A patch of small residues bordered by arginines poses a double problem: a binder must fit closely against alanine, glycine and exposed backbone while accommodating long, positively charged side chains. The L-amino acid N-acyltransferase YncA from Actinomycetospora presented such a site, on two helices and a loop, to a nanobody. All structures and effects on binding described here came from computation, not experiment.

Target: MTTEGPPTEQPEVRVRRAGAPDGDAVAALRRAWVEQRGRVAPGADPGFERGFATWWRAELSHHAVWVAEVRSGSGWGVVGSLDVAEVAAMPAPGRPGERWGYVGSLVALGAAPRGVPRRLLGAAVTHARERGLVRLVLRPSPAGAAFYRAAGFTPAGDDIVVLPTAGGGPGGTG

Starting nanobody: EVQLVESGGGLVQAGGSLRLSCVASGIDLELETVAWYRQPPGNERDWVATINGGSTDYADSVKGRFTVSRDNAKNTLYLQMNSLEPEDTATYYCWDFMRDIWGQGTLVTVSS

Here is the predicted structure of the unmutated complex.
């Protein structure tokens, strides 16, 4: 696209669904991402990994999570992830409950190959289509807004309204 | 093999109109998220518009002047550009989100 100069080898990248054994790798990625952005001091919240493992075991069945990996010797290293929390609305006679997904996290380390966020989001979109999710919803950061609009996300307009009920939390997906 | 081929670019006077086409092969555009980008001379590519299903979205700089549409029978995406200004001069590309496939581009030059 905007690449100039001679061709270079790009690291082999794969995107796959994460399962129960991937919890520690995803936790490590999330810590690395937050620290890389200077949002916390290195090593802050030393209980994070244990809490994440507990959450992973309890909540993974209501989520679809993907990891992006790069080839490193004979193995693979995780450089990005995307999390979709899935919602099944209550059904009624003649109206099967809609299913939809909230993209709660899309992260890629600064050193990740170009295109990792697009490939992660693409996996979620494919999943949504195959599983019959009627929409994916997210809260973009300002820096990520153009990325999501180019990918086909649009403001919900009056179809979704929000009542804040607590103090703000950490930022959005991006 | 998936290909996107743009056409319809050319020289047009400010205030004029032009319609670009993006013909796809190897994929079904009805099922895809497809966008138009443009690259002004000496600059990076800028997002212009996206179509996904029946939904469209536009960059603020072109909203109200450009319209994206799709002809499913011809597997072709269109960009109708009205009220063109010299700032719209660029090479225009279509792009498929899922496959990261770009066309070769078509040049639009808007003269004063």
């Amino acid at each position: 696209m905007t690449t100039e100069g001679p061709p270079t080898e790009q690291p082999e990248v794969r995107v796959r669904r994460a399962g129960a054994p991937d919890g520690d790798a995803v936790a490590a990625l999330r810590r690395a991402w937050v620290e890389q952005r200077g949002r916390v001091a290195p090593g802050a919240d030393p209980g994070f990994e244990r809490g994440f493992a507990t959450w992973w075991r309890a909540e993974l069945s209501h989520h679809a999570v993907w990891v992006a990996e790069v080839r490193s010797g004979s193995g693979w290293g995780v450089v990005g992830s995307l999390d979709v929390a899935e919602v099944a609305a209550m059904p009624a006679p003649g109206r099967p409950g809609e299913r939809w997904g909230y993209v709660g996290s899309l992260v890629a380390l600064g050193a990740a190959p170009r295109g990792v966020p697009r490939r992660l989001l693409g996996a979620a979109v494919t999943h949504a289509r195959e599983r019959g999710l009627v929409r994916l919803v997210l809260r973009p950061s300002p820096a990520g807004a153009a990325f999501y609009r180019a990918a086909g996300f649009t403001p919900a307009g009056d179809d979704i309204v929000v009542l804040p009920t607590a103090g703000g939390g950490p930022g959005g997906t991006g | 093999e998936v290909q996107l081929v743009e056409s319809g670019g050319g020289l047009v006077q400010a205030g004029g109109s032009l319609r670009l086409s993006c013909v796809a092969s190897g994929i079904d555009l009805e099922l895809e998220t497809v966008a138009w980008y443009r690259q002004p001379p000496g600059n990076e590519r800028d997002w212009v518009a996206t179509i996904n299903g029946g939904s469209t979205d536009y960059a603020d700089s072109v909203k109200g002047r450009f319209t994206v549409s799709r002809d499913n029978a011809k597997n072709t995406l269109y960009l109708q550009m009205n009220s063109l200004e010299p700032e719209d001069t660029a090479t225009y590309y279509c792009w498929d989100f899922m496959r990261d496939i770009w066309g070769q581009g078509t040049l639009v030059t808007v003269s004063s």

Numbering runs sequentially along each chain, without an antibody scheme; residues cited from 118 upward are the target's, and the rest are the binder's. Each variant was built from the incumbent, the best design so far.

## Variant 1: N52W+S55A+F97M

In CDR2, N52 grazed target R129 and G152, and S55 grazed T154. F97 in CDR3 lay against R118, L121, G122 and A151, with a backbone hydrogen bond to R118. The predicted effect on binding was unfavorable. No reliable pose emerged, and no single edit could be blamed.

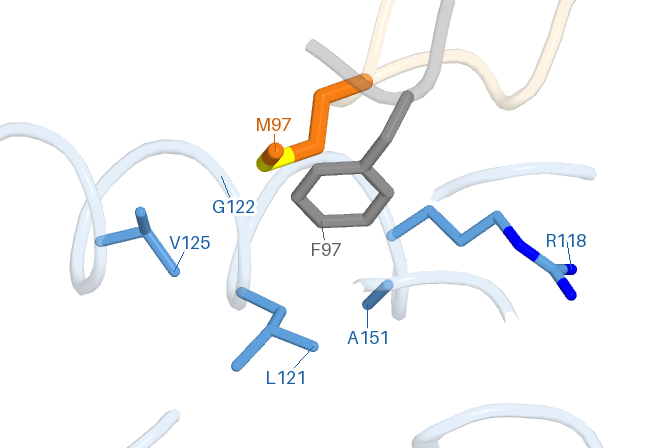
F97M is shown with the old side chain gray, the new one orange, and target R118, L121, G122, V125 and A151 blue. Here and below, any dashes link polar atoms that lie close in one sampled model; the text follows the consensus of the predictions, so the two can differ.

## Variant 2: R99K

R99 in CDR3 only brushed target R118. The edit yielded a binder predicted to grip about as firmly as the incumbent, and was not kept. Lysine preserved the charge and the marginal contact, which probably explained the tie, although binder D57 lost its contact with T154.

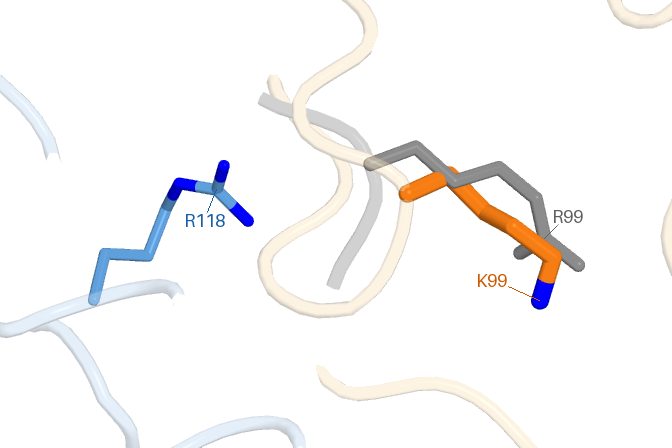
R99K is shown beside target R118.

## Variant 3: N52R+G54E+R99K

N52 and R99 skimmed the target, while G54 in CDR2 had no steady contact. The target was predicted to find this variant a looser partner. Its pose was uncertain, though arginine at 52 may have been repelled by target R129.

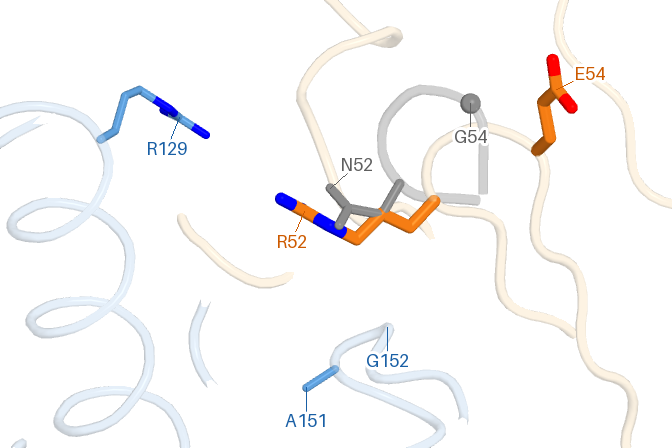
N52R and G54E appear with target R129, A151 and G152.

## Variant 4: A35Y+Y58Q+R99Y

A35 in CDR1 grazed target A150, Y58 in CDR2 made a backbone hydrogen bond to R149, and R99 brushed R118. The computed effect was strongly unfavorable. No dependable pose revealed why; crowding by tyrosine at 35 was one possibility.

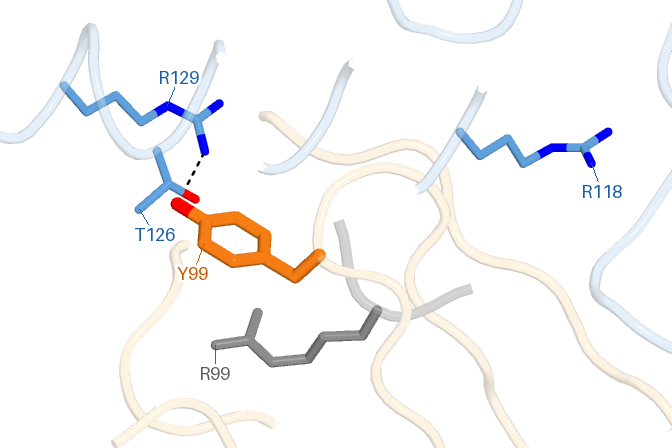
R99Y appears with target R118, T126 and R129.

## Variant 5: N52R+G54E+S55Q

These CDR2 positions had made at most glancing contact, with target R129, G152 and T154. The resulting binder was predicted to hold far less firmly and could not be placed reliably. Its overlap with variant 3 cast suspicion on N52R+G54E without isolating either edit.

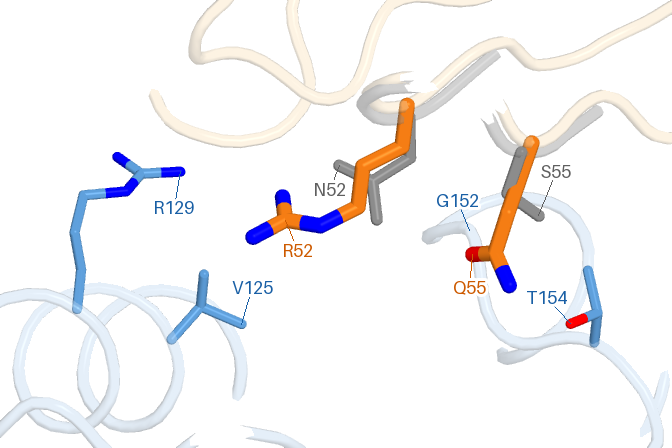
N52R and S55Q appear with target V125, R129, G152 and T154.

## Variant 6: T50Y

T50 in CDR2 hydrogen-bonded to the backbone of target R149 and A150. With tyrosine there, the nanobody was modelled as a far looser partner. No pose was convincing; the much longer side chain probably could not fit where threonine had met the backbone.

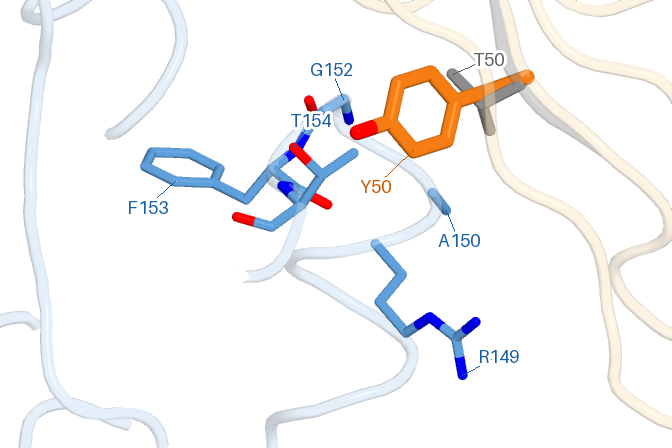
T50Y, laid onto the incumbent's pose, appears with target R149, A150, G152, F153 and T154.

## Variant 7: N52L+S55N+Y58G

N52 and S55 lightly touched the target's loop, and Y58 made its backbone bond to R149. Predicted binding suffered badly, and the pose was unresolved. Glycine may have made CDR2 too flexible, but the edits were not separated.

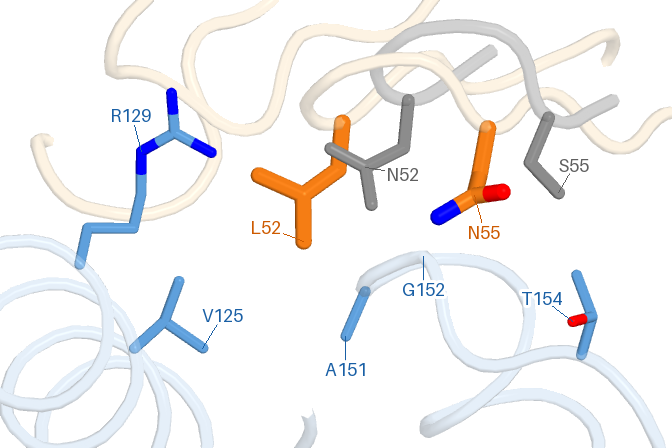
N52L and S55N appear with target V125, R129, A151, G152 and T154.

## Variant 8: Y58F

This edit removed the hydroxyl from Y58, whose contact with target R149 ran through the backbone. It yielded a firmer predicted grip and became the incumbent. F58 kept the same bond, so the contacts did not explain the gain.

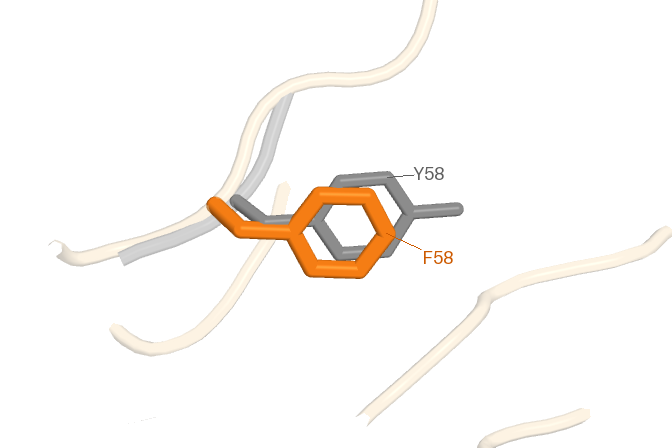
Y58F is shown, with no target residue near enough to draw.

## Variant 9: F97L

F97 rested on target R118, L121, G122 and A151. With leucine installed, the target was expected to find a tighter partner, and the edit was carried forward.

L97 lay against V125 and A151, without the backbone bond to R118. Binder T33 and N52 gained hydrogen bonds to R129, and D57 settled against R149. Meanwhile T33 left A151, Y37 left A150, and T50 lost its bond to R149. The smaller side chain apparently let the nanobody shift toward R129.

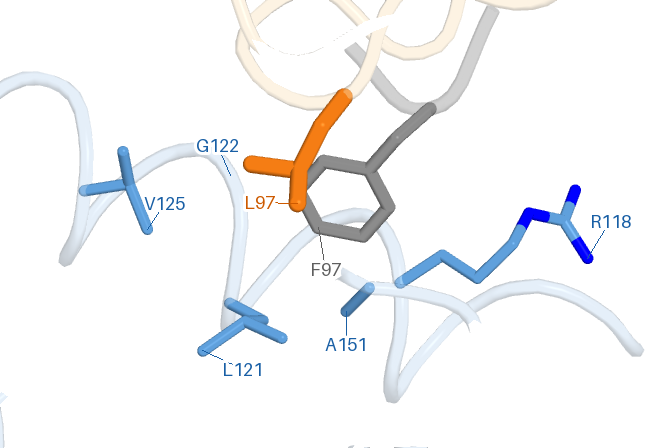
F97L appears with target R118, L121, G122, V125 and A151.

## Variant 10: L97I

L97 touched target V125 and A151. The predicted effect of substituting its isomer was strongly unfavorable, with no trustworthy pose. Branching next to the backbone probably fitted poorly against the target's helices.

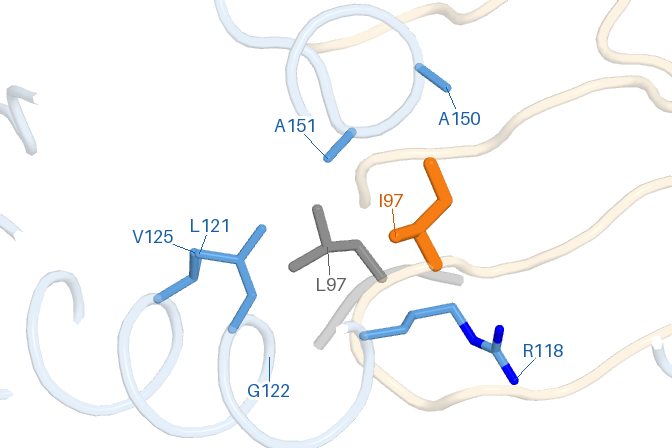
L97I appears with target R118, L121, G122, V125, A150 and A151.

## Variant 11: L97M+D100E

L97 met V125 and A151, while D100 in CDR3 lay against target R118 and R119, forming a salt bridge with R118. The pair of edits gave a far weaker modelled grip and no settled pose. Methionine at 97 had now featured in two setbacks, though never alone.

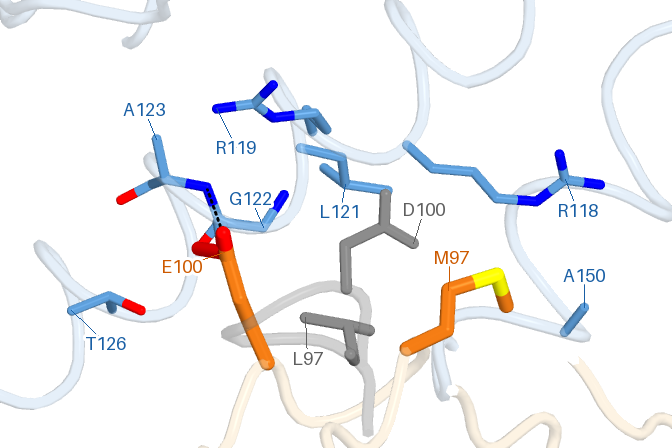
L97M and D100E appear with target R118, R119, L121, G122, A123, T126 and A150.

## Variant 12: L97D

L97 covered the nonpolar target residues V125 and A151. Aspartate made the nanobody a far looser predicted partner. The pose was uncertain, but burying a carboxylate there would likely have carried a steep desolvation cost.

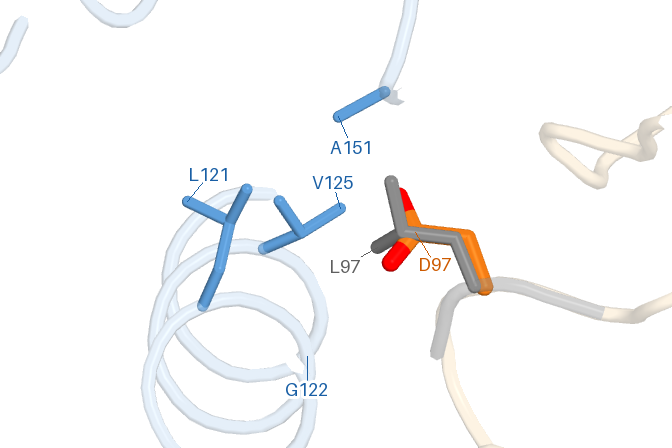
L97D, laid onto the incumbent's pose, appears with target L121, G122, V125 and A151.

## Variant 13: F58E+R99K

F58 held the backbone bond to target R149, and R99 now had no steady contact. The computed effect was favorable, and both edits entered the incumbent. E58 kept the bond, K99 stayed unengaged, and L97 added contact with G122. Glutamate may have complemented the charge of R149, although it formed no salt bridge. R99K alone had been neutral, but in an earlier background.

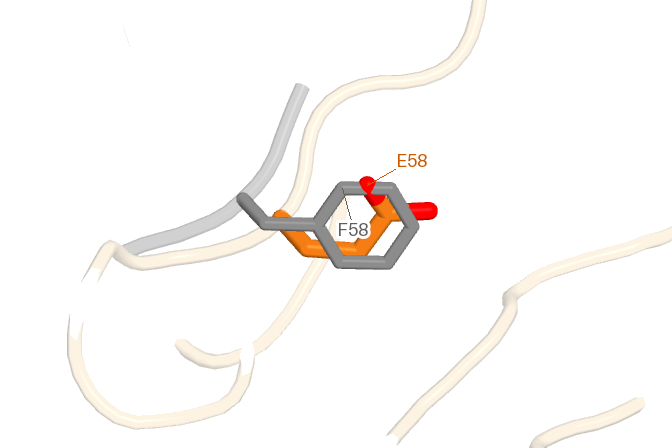
F58E is shown, with no target residue near enough to draw.

## Variant 14: V34T+L97F+D100G

V34 in CDR1 had no steady contact, L97 touched target G122 and V125, and D100 paired with R118. The edits yielded a binder predicted to grip more firmly, and all were kept.

F97 regained its original contacts, as did T33, Y37 and T50, while the hydrogen bonds from binder L31, T33 and N52 to R129 disappeared. T34 remained unengaged, and G100 merely grazed R118. Restored packing may have offset the lost salt bridge, but no edit could be credited individually.

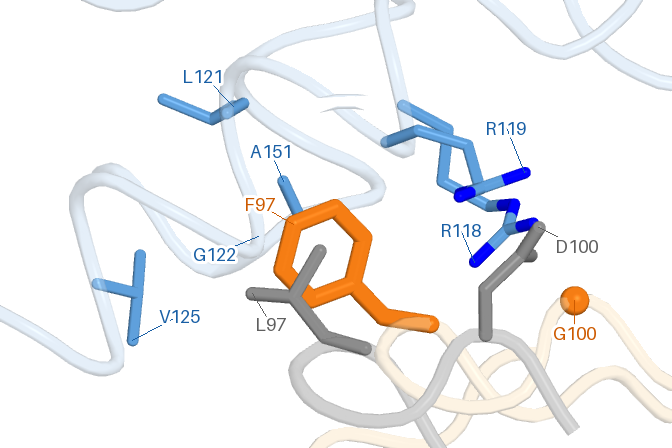
L97F and D100G appear with target R118, R119, L121, G122, V125 and A151.

## Variant 15: T50V+F97I

T50 bonded to the backbone of target R149 and A150, while F97 spanned R118, L121, G122 and A151. The target was predicted to find this variant a far looser partner, and no reliable pose emerged. Either edit could have been responsible: valine lacked threonine's hydroxyl, and isoleucine had already fared badly at 97.

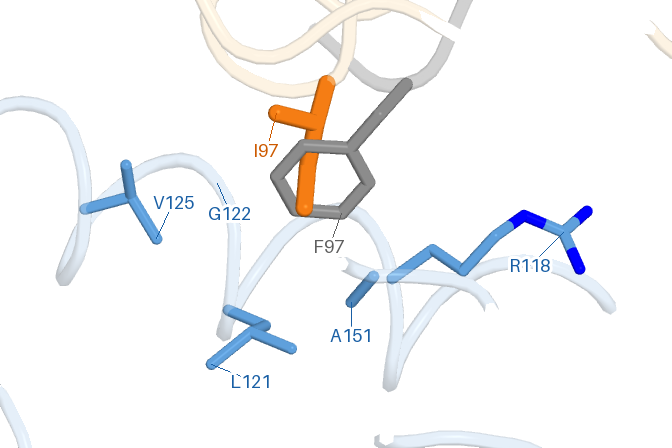
F97I appears with target R118, L121, G122, V125 and A151.

## What the site favored

Variant 14 was the best overall, with a confidently modelled interface and far better predicted binding than the start, from which it differed by V34T+Y58E+R99K+D100G.

Final nanobody: EVQLVESGGGLVQAGGSLRLSCVASGIDLELETTAWYRQPPGNERDWVATINGGSTDEADSVKGRFTVSRDNAKNTLYLQMNSLEPEDTATYYCWDFMKGIWGQGTLVTVSS

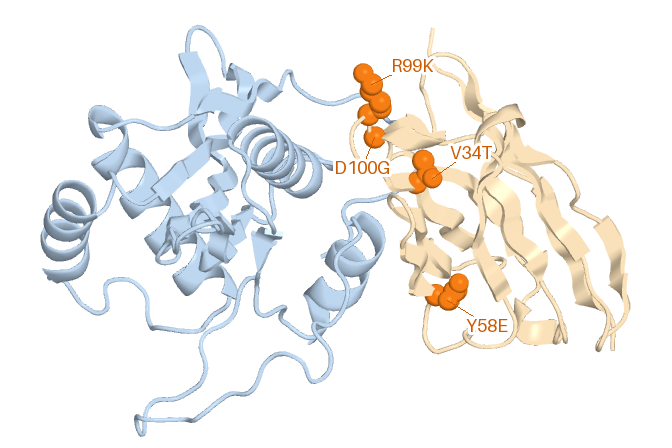
The final complex is shown with the target pale blue, the binder pale orange, and side chains that differ from the start as orange spheres.

The predictions favored a nonpolar core in which binder Y37, W47, W95, F97 and M98 covered the target's helices around G122, A150 and A151. Position 97 suited phenylalanine or leucine, each with its own set of contacts, and position 50 suited threonine, small and able to bond to target backbone. Acidic residues surrounded target R149: D57 and D60 formed salt bridges despite the like charge of binder K63 nearby, and E58 kept a backbone bond that needed no aromatic ring. The salt bridge from D100 was dispensable in the final combination.

The predictions disfavored isoleucine or aspartate at 97 and tyrosine at 50. Methionine at 97, valine at 50 and replacements of N52 also warranted caution, although they were tested only alongside other edits.